User: What surface does this 93-residue minibinder cover on bacterial small ribosomal subunit protein uS8?
Target: MANHDPISDMLTRIRNASEKRHESTKVPASRMSRSIAKVLQQEGFIAEISEQGEGVRTELVLGLKYSGKHRQPTIRSMQRVSKPGLRIYKNTRGLPKVLGGLGVAIISTSKGVMSDRDARKQGVGGEVLCYVY
Starting binder: GYSAADLNRFGERLMEIVERKERISEDEAEDELEAVLKEFGFKLPRPALDFLFQLLRRAAHFVAYLDASAEERAELKNAMVDYVVEQQERQNQ

Here is the predicted structure of the unmutated complex.
Amino acid sequence: MANHDPISDMLTRIRNASEKRHESTKVPASRMSRSIAKVLQQEGFIAEISEQGEGVRTELVLGLKYSGKHRQPTIRSMQRVSKPGLRIYKNTRGLPKVLGGLGVAIISTSKGVMSDRDARKQGVGGEVLCYVY
Amino acid sequence: GYSAADLNRFGERLMEIVERKERISEDEAEDELEAVLKEFGFKLPRPALDFLFQLLRRAAHFVAYLDASAEERAELKNAMVDYVVEQQERQNQ
């Protein structure tokens, strides 16, 4: 039986658009999608974040980034970690380090959604939402 | 394999590119990366090279925009070097 997972849907849209070299992609706007997008932007994985539409139909428009001679997507991998059927929580000491720190784990904490690096700096743990690299 | 001293020198050469990445073109940065790999005898397939450049871009982001500490810079260096060694060993199998 399939579980609804808006975070997984967001990650899939971003990954697919990046693989197709689209300039941007759209995801439904929510407190969670805005928070995840902001972390991705702060970490340098996406460019601009803008919003369009009204009310419940508001969408985030996420600018995608490419680099190098072959215009490879800046985002190589996005992996959903915590899922509706199996949530993954870590304390500060247990927070994952992705690719020796070159990737990012996006953590939902009591102080907000942030990178693993920021969570360590603030001494908080939380739910591990996804890995990005 | 490579000695620890050789790998440290290689890592420092990568970090020299990282420190300049935002001041040079993407093509120049990639050319410099390829030259350093060649200098140290690393021969990676194109997909591994492309991903290494993405890792270098990430390290440069930390240095330029996230106030990476000296300890963090060393960790980023080591992560890139570890990736290159792992990929080279897979090629040699």

Model: It covers a loop running from target Ser67 to Thr74, a glycine-rich loop around Leu102, and helical residues including Glu43 and Arg117. All structures and binding changes here are computed, with none measured in a lab. Each design is compared with the parent, meaning the best design so far.

User: Binder Arg46 rests against target His70, and Leu66 makes a backbone hydrogen bond to target Arg117. How do p.Arg46Gln and p.Leu66Ile together alter the interaction?

Model: The predicted interaction is diminished. Gln46 still meets His70, while Ile66 touches Arg117 without the hydrogen bond. Binder Glu26 and His61 also lose bonds to the target backbone. These losses may outweigh the contacts gained elsewhere, but neither edit can be blamed alone.

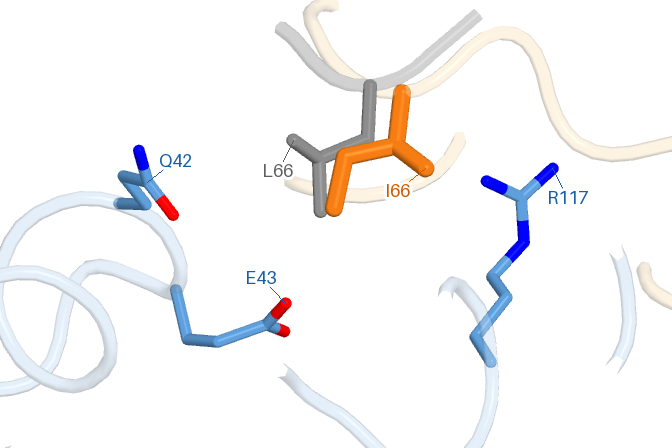
The p.Leu66Ile edit near target Gln42, Glu43 and Arg117, with the old side chain gray, the new one orange and target residues blue. These views use one predicted model apiece and draw its polar contacts as dashes; the description keeps to bonds found in a majority of the models.

User: Binder Glu75 forms a salt bridge with target Lys97. Is p.Glu75Lys an upgrade?

Model: No, a predicted downgrade. Lys75 puts a positive charge beside Lys97, probably turning attraction into repulsion.

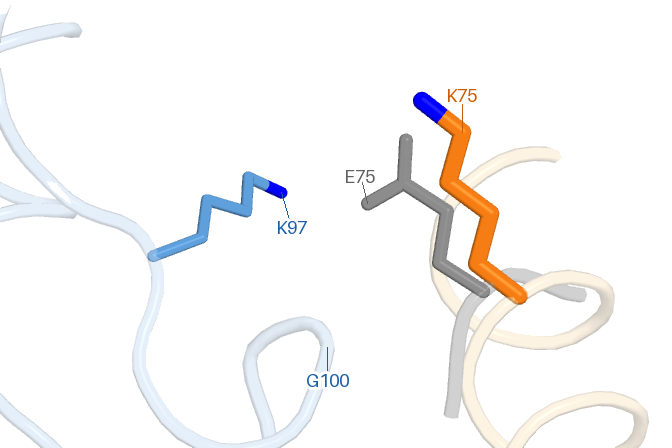
The p.Glu75Lys edit with target Lys97 and Gly100.

User: Binder Glu72 pairs with the charge of target Arg117. Does p.Glu72Ile give the target a stronger partner?

Model: No, a weaker one is expected. Ile72 only grazes Arg117, and binder His61 and Leu66 lose hydrogen bonds. A hydrocarbon side chain apparently cannot replace the salt bridge.

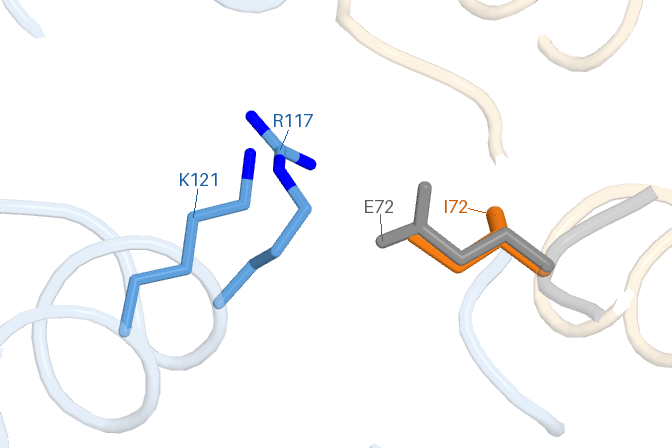
The p.Glu72Ile edit with target Arg117 and Lys121.

User: Binder His61 hydrogen-bonds to the backbone of target Gln42 and Glu43, and Phe62 lies against target Arg117. What do p.His61Glu and p.Phe62Asp do to the interaction?

Model: It is greatly diminished in the prediction, which finds no reliable placement for the binder. Two new acids near Glu43 could be repelled, though their separate effects are unknown.

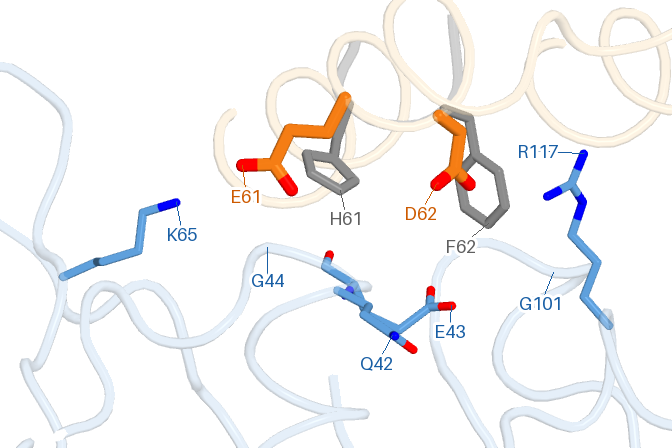
The p.His61Glu and p.Phe62Asp variant laid onto the parent's pose, near target Gln42, Glu43, Gly44 and Arg117.

User: Is p.Phe62Arg, replacing that same ring beside target Arg117, an upgrade?

Model: Yes, a predicted upgrade, and this design becomes the parent. Arg62 forms a salt bridge with target Glu43 and hydrogen-bonds to the backbone of target Gly101 and Gly103. Phenylalanine can do neither, and these gains seem to outweigh the nearby positive charge of Arg117.

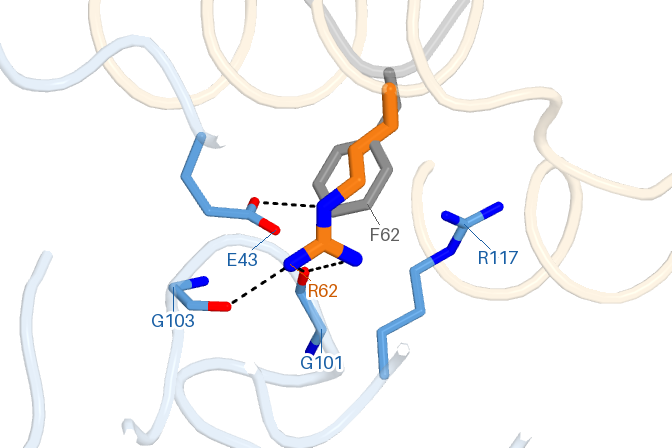
The p.Phe62Arg edit with target Glu43, Gly101, Gly103 and Arg117.

User: Binder Leu55 sits against target Leu102. Does p.Leu55Met make a stronger partner?

Model: No, the modelled partner is weaker. Met55 keeps the Leu102 contact, and binder Gln54 even gains a hydrogen bond, so the contacts do not explain the drop.

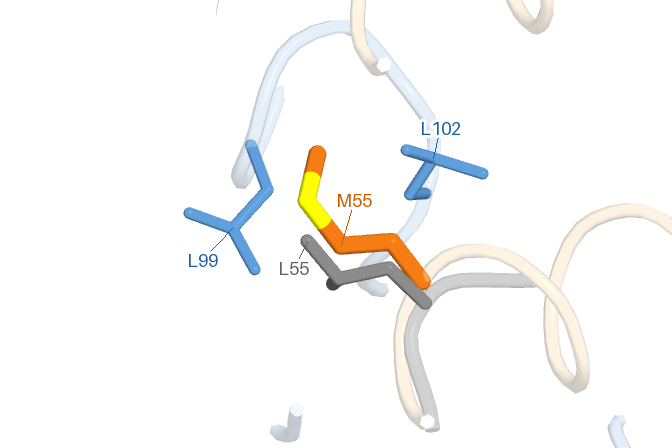
The p.Leu55Met edit with target Leu99 and Leu102.

User: Binder Glu30 leans on target Lys69 and hydrogen-bonds to its backbone. How does p.Glu30Ile alter the interaction?

Model: The computed interaction is diminished. Ile30 merely brushes target Gly68, and binder Asp31 loses its salt bridge with Lys69. Without a side chain that accepts hydrogen bonds, the hold on this loop probably loosens.

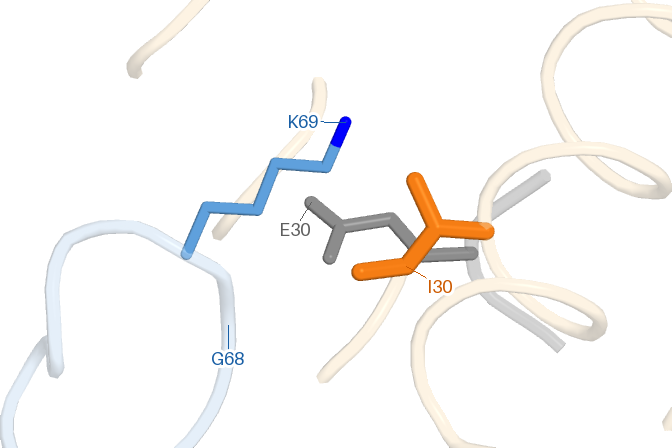
The p.Glu30Ile edit with target Gly68 and Lys69.

User: Binder Glu72 still lies along target Arg117 in a salt bridge. Is p.Glu72Ala an upgrade?

Model: No, a downgrade is predicted. Ala72 makes no consistent contact with the target. Since large and small nonpolar replacements both fall short, the missing negative charge is the likely cause.

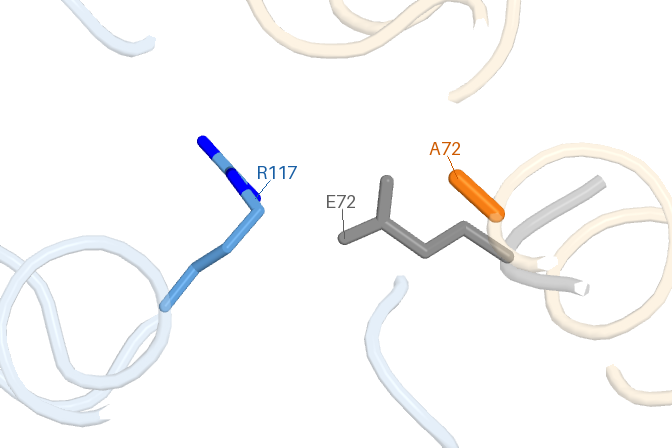
The p.Glu72Ala edit with target Arg117.

User: Binder Leu76 nestles against target Leu102. Does p.Leu76Lys make a stronger partner?

Model: No, a far weaker one is expected. Lys76 leaves Leu102 and only skims target Gly101, while binder Arg57 loses contact with target Ser67. A charged side chain probably suits this hydrophobic cluster poorly.

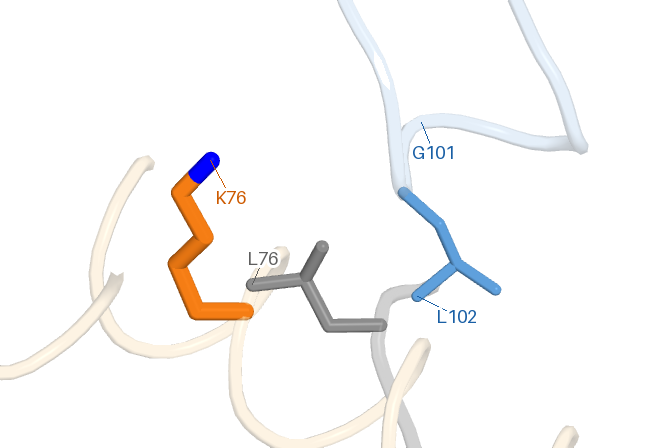
The p.Leu76Lys edit with target Gly101 and Leu102.

User: Binder Arg62 links target Glu43 with the backbone of target Gly101 and Gly103. How does p.Arg62Pro alter the interaction?

Model: The predicted interaction is sharply diminished. Pro62 makes none of those bonds and has only a faint contact with target Gln42. Proline also lacks the backbone hydrogen used in helical bonding, so it may distort the binder's third helix.

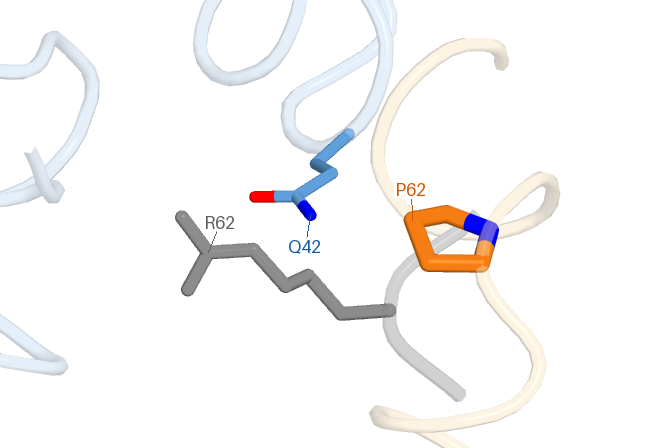
The p.Arg62Pro edit near target Gln42, with the old binder laid onto the new pose.

User: Binder Glu30 holds target Lys69, and Phe53 covers target Gly68. Are p.Glu30Pro and p.Phe53Tyr together an upgrade?

Model: No, a computed downgrade. Tyr53 touches target Ser67 as well as Gly68, but Pro30 has no lasting target contact. Losing the Lys69 bond may matter, as with isoleucine, although this design cannot separate the edits.

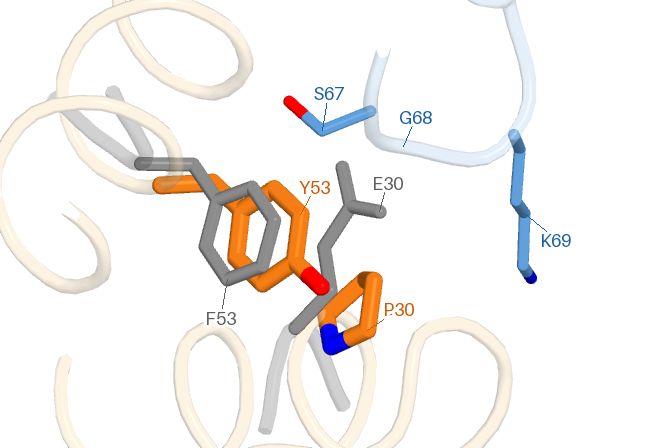
The p.Glu30Pro and p.Phe53Tyr edits with target Ser67, Gly68 and Lys69.

User: Binder Arg58 lies against target Phe45 and Leu102. Does p.Arg58Asp make a stronger partner?

Model: No, a far weaker one is predicted, with no dependable binding arrangement. Aspartate is probably too short to cover those hydrophobic residues, and it brings negative charge near target Glu43.

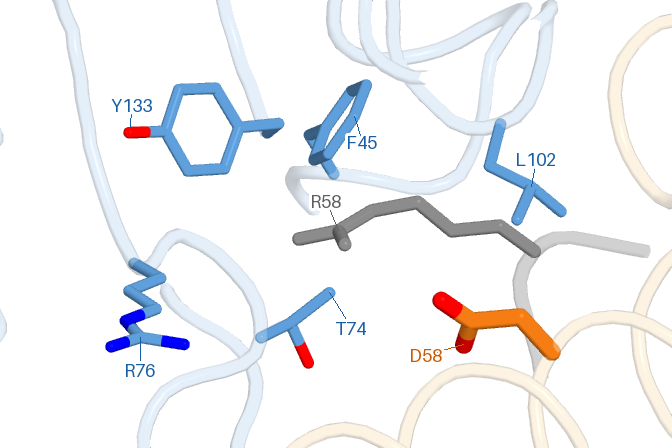
The p.Arg58Asp variant laid onto the parent's pose, near target Phe45, Thr74, Arg76, Leu102 and Tyr133.

User: Binder Glu26 lightly touches target Ser67 and Gly68, while Ala79 fits against target Gly100 and Leu102. How do p.Glu26Gln and p.Ala79Gly alter the interaction?

Model: The modelled interaction is much diminished. Gln26 makes fuller contact with its loop, but Gly79 scarcely reaches Leu102, and binder Phe53 leaves Gly68. Glycine removes a methyl group and tends to destabilize helices, which makes it a suspect, though neither edit is isolated.

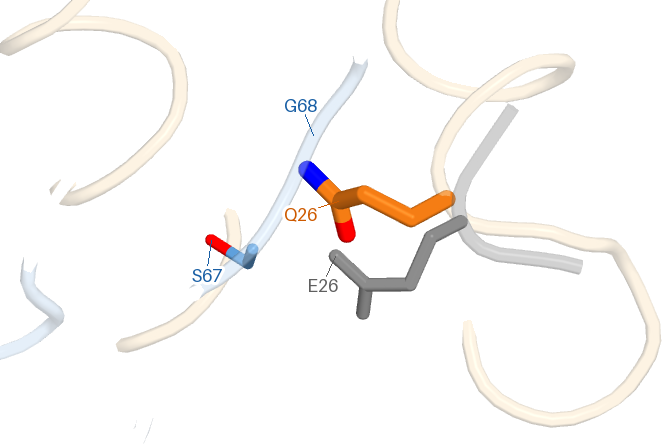
The p.Glu26Gln edit with target Ser67 and Gly68.

User: Binder Gln54 hydrogen-bonds to target Ser67 and the backbone of target Gln72 and Pro73, while binder Ala70 has no regular target contact. Are p.Gln54Ile and p.Ala70Glu an upgrade?

Model: Yes, a predicted upgrade, and both edits enter the parent. Ile54 gives up the hydrogen bonds and settles against target Thr74, while Glu70 also makes no regular contact. Nonpolar packing may suit position 54, but an indirect benefit from Glu70 cannot be excluded.

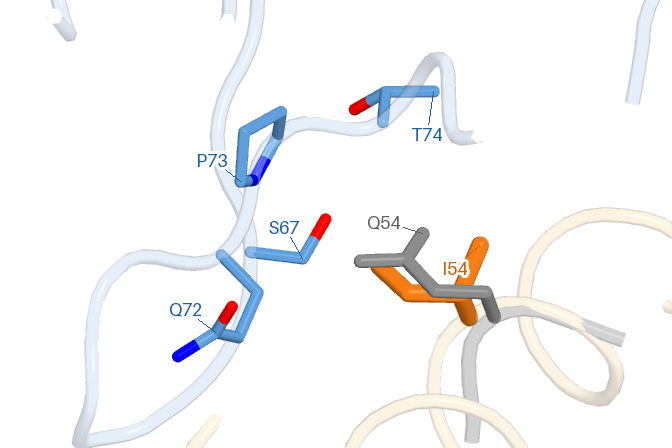
The p.Gln54Ile edit with target Ser67, Gln72, Pro73 and Thr74.

User: Binder His61 bonds to the backbone of target Gln42 and lies over target Glu43 and Gly44. Does p.His61Ser make a stronger partner?

Model: No, a weaker one is expected. Ser61 retains only a glancing contact with Gln42. It seems too small to supply both the reach and the surface of the histidine ring.

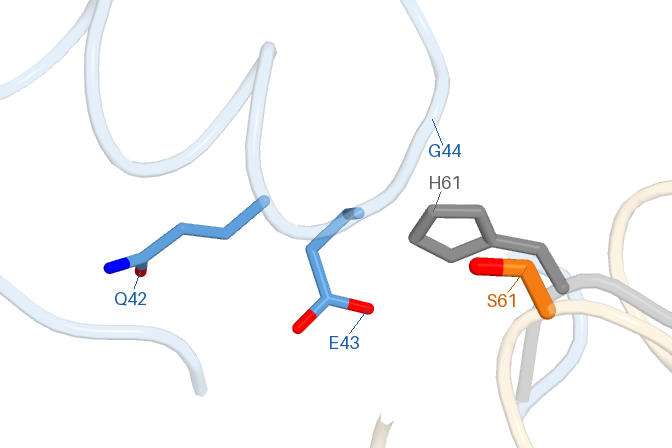
The p.His61Ser edit with target Gln42, Glu43 and Gly44.

User: Binder Arg57 touches and hydrogen-bonds to target Ser67, close to the positive charge of target Lys65. How does p.Arg57Val alter the interaction?

Model: The predicted interaction is enhanced, and this design becomes the parent. Val57 hardly meets Ser67, but binder Glu26 now bonds to that serine, and His61 gains a bond to the backbone of target Gly44. Relief of the repulsion with Lys65 may contribute, along with these neighboring adjustments.

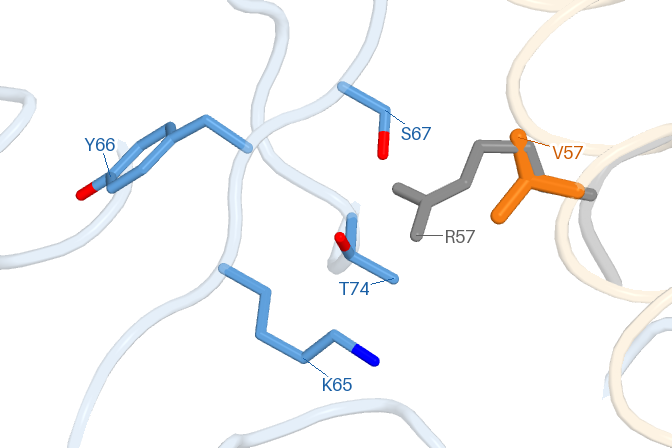
The p.Arg57Val edit with target Lys65, Tyr66, Ser67 and Thr74.

User: Which design is best overall?

Model: The one carrying p.Gln54Ile, p.Arg57Val, p.Phe62Arg and p.Ala70Glu. It is predicted to bind far better than the starting design, with a confidently modelled interface.
Final binder: GYSAADLNRFGERLMEIVERKERISEDEAEDELEAVLKEFGFKLPRPALDFLFILLVRAAHRVAYLDASEEERAELKNAMVDYVVEQQERQNQ

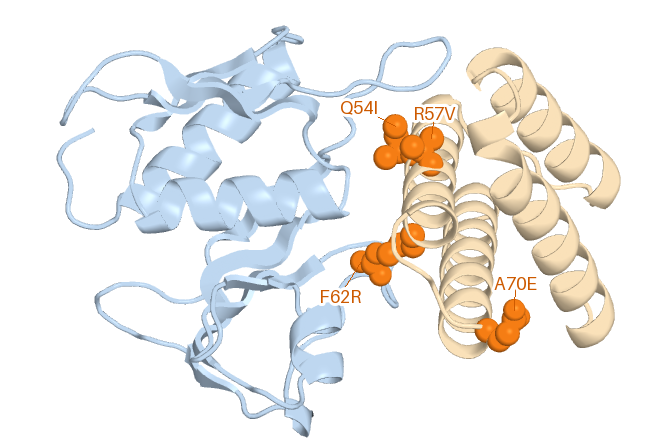
The whole final complex, with the target pale blue, the binder pale orange and side chains that differ from the start as orange spheres.

User: What does this target want from a binder?

Model: The predictions favor a nonpolar cluster around target Leu102, supplied by binder Leu55, Leu76, Ala79 and the long side chain of Arg58. Beside it, they favor binder Arg62 to join target Glu43 to the glycine-rich loop, and His61 to bond to the backbone at target Gln42 and Gly44.

Acids suit the target's positive charges: binder Glu72 faces Arg117, Glu75 faces Lys97, and Glu30 and Asp31 hold Lys69. Near target Ser67 and Thr74, the predictions favor uncharged Val57 and possibly Ile54, which appears only together with Glu70.

They disfavor removing the acids at binder positions 30, 72 or 75, and putting methionine at 55, aspartate at 58, serine at 61, proline at 62 or lysine at 76. Paired acids at 61 and 62 also fare badly, as does glycine at 79 combined with glutamine at 26.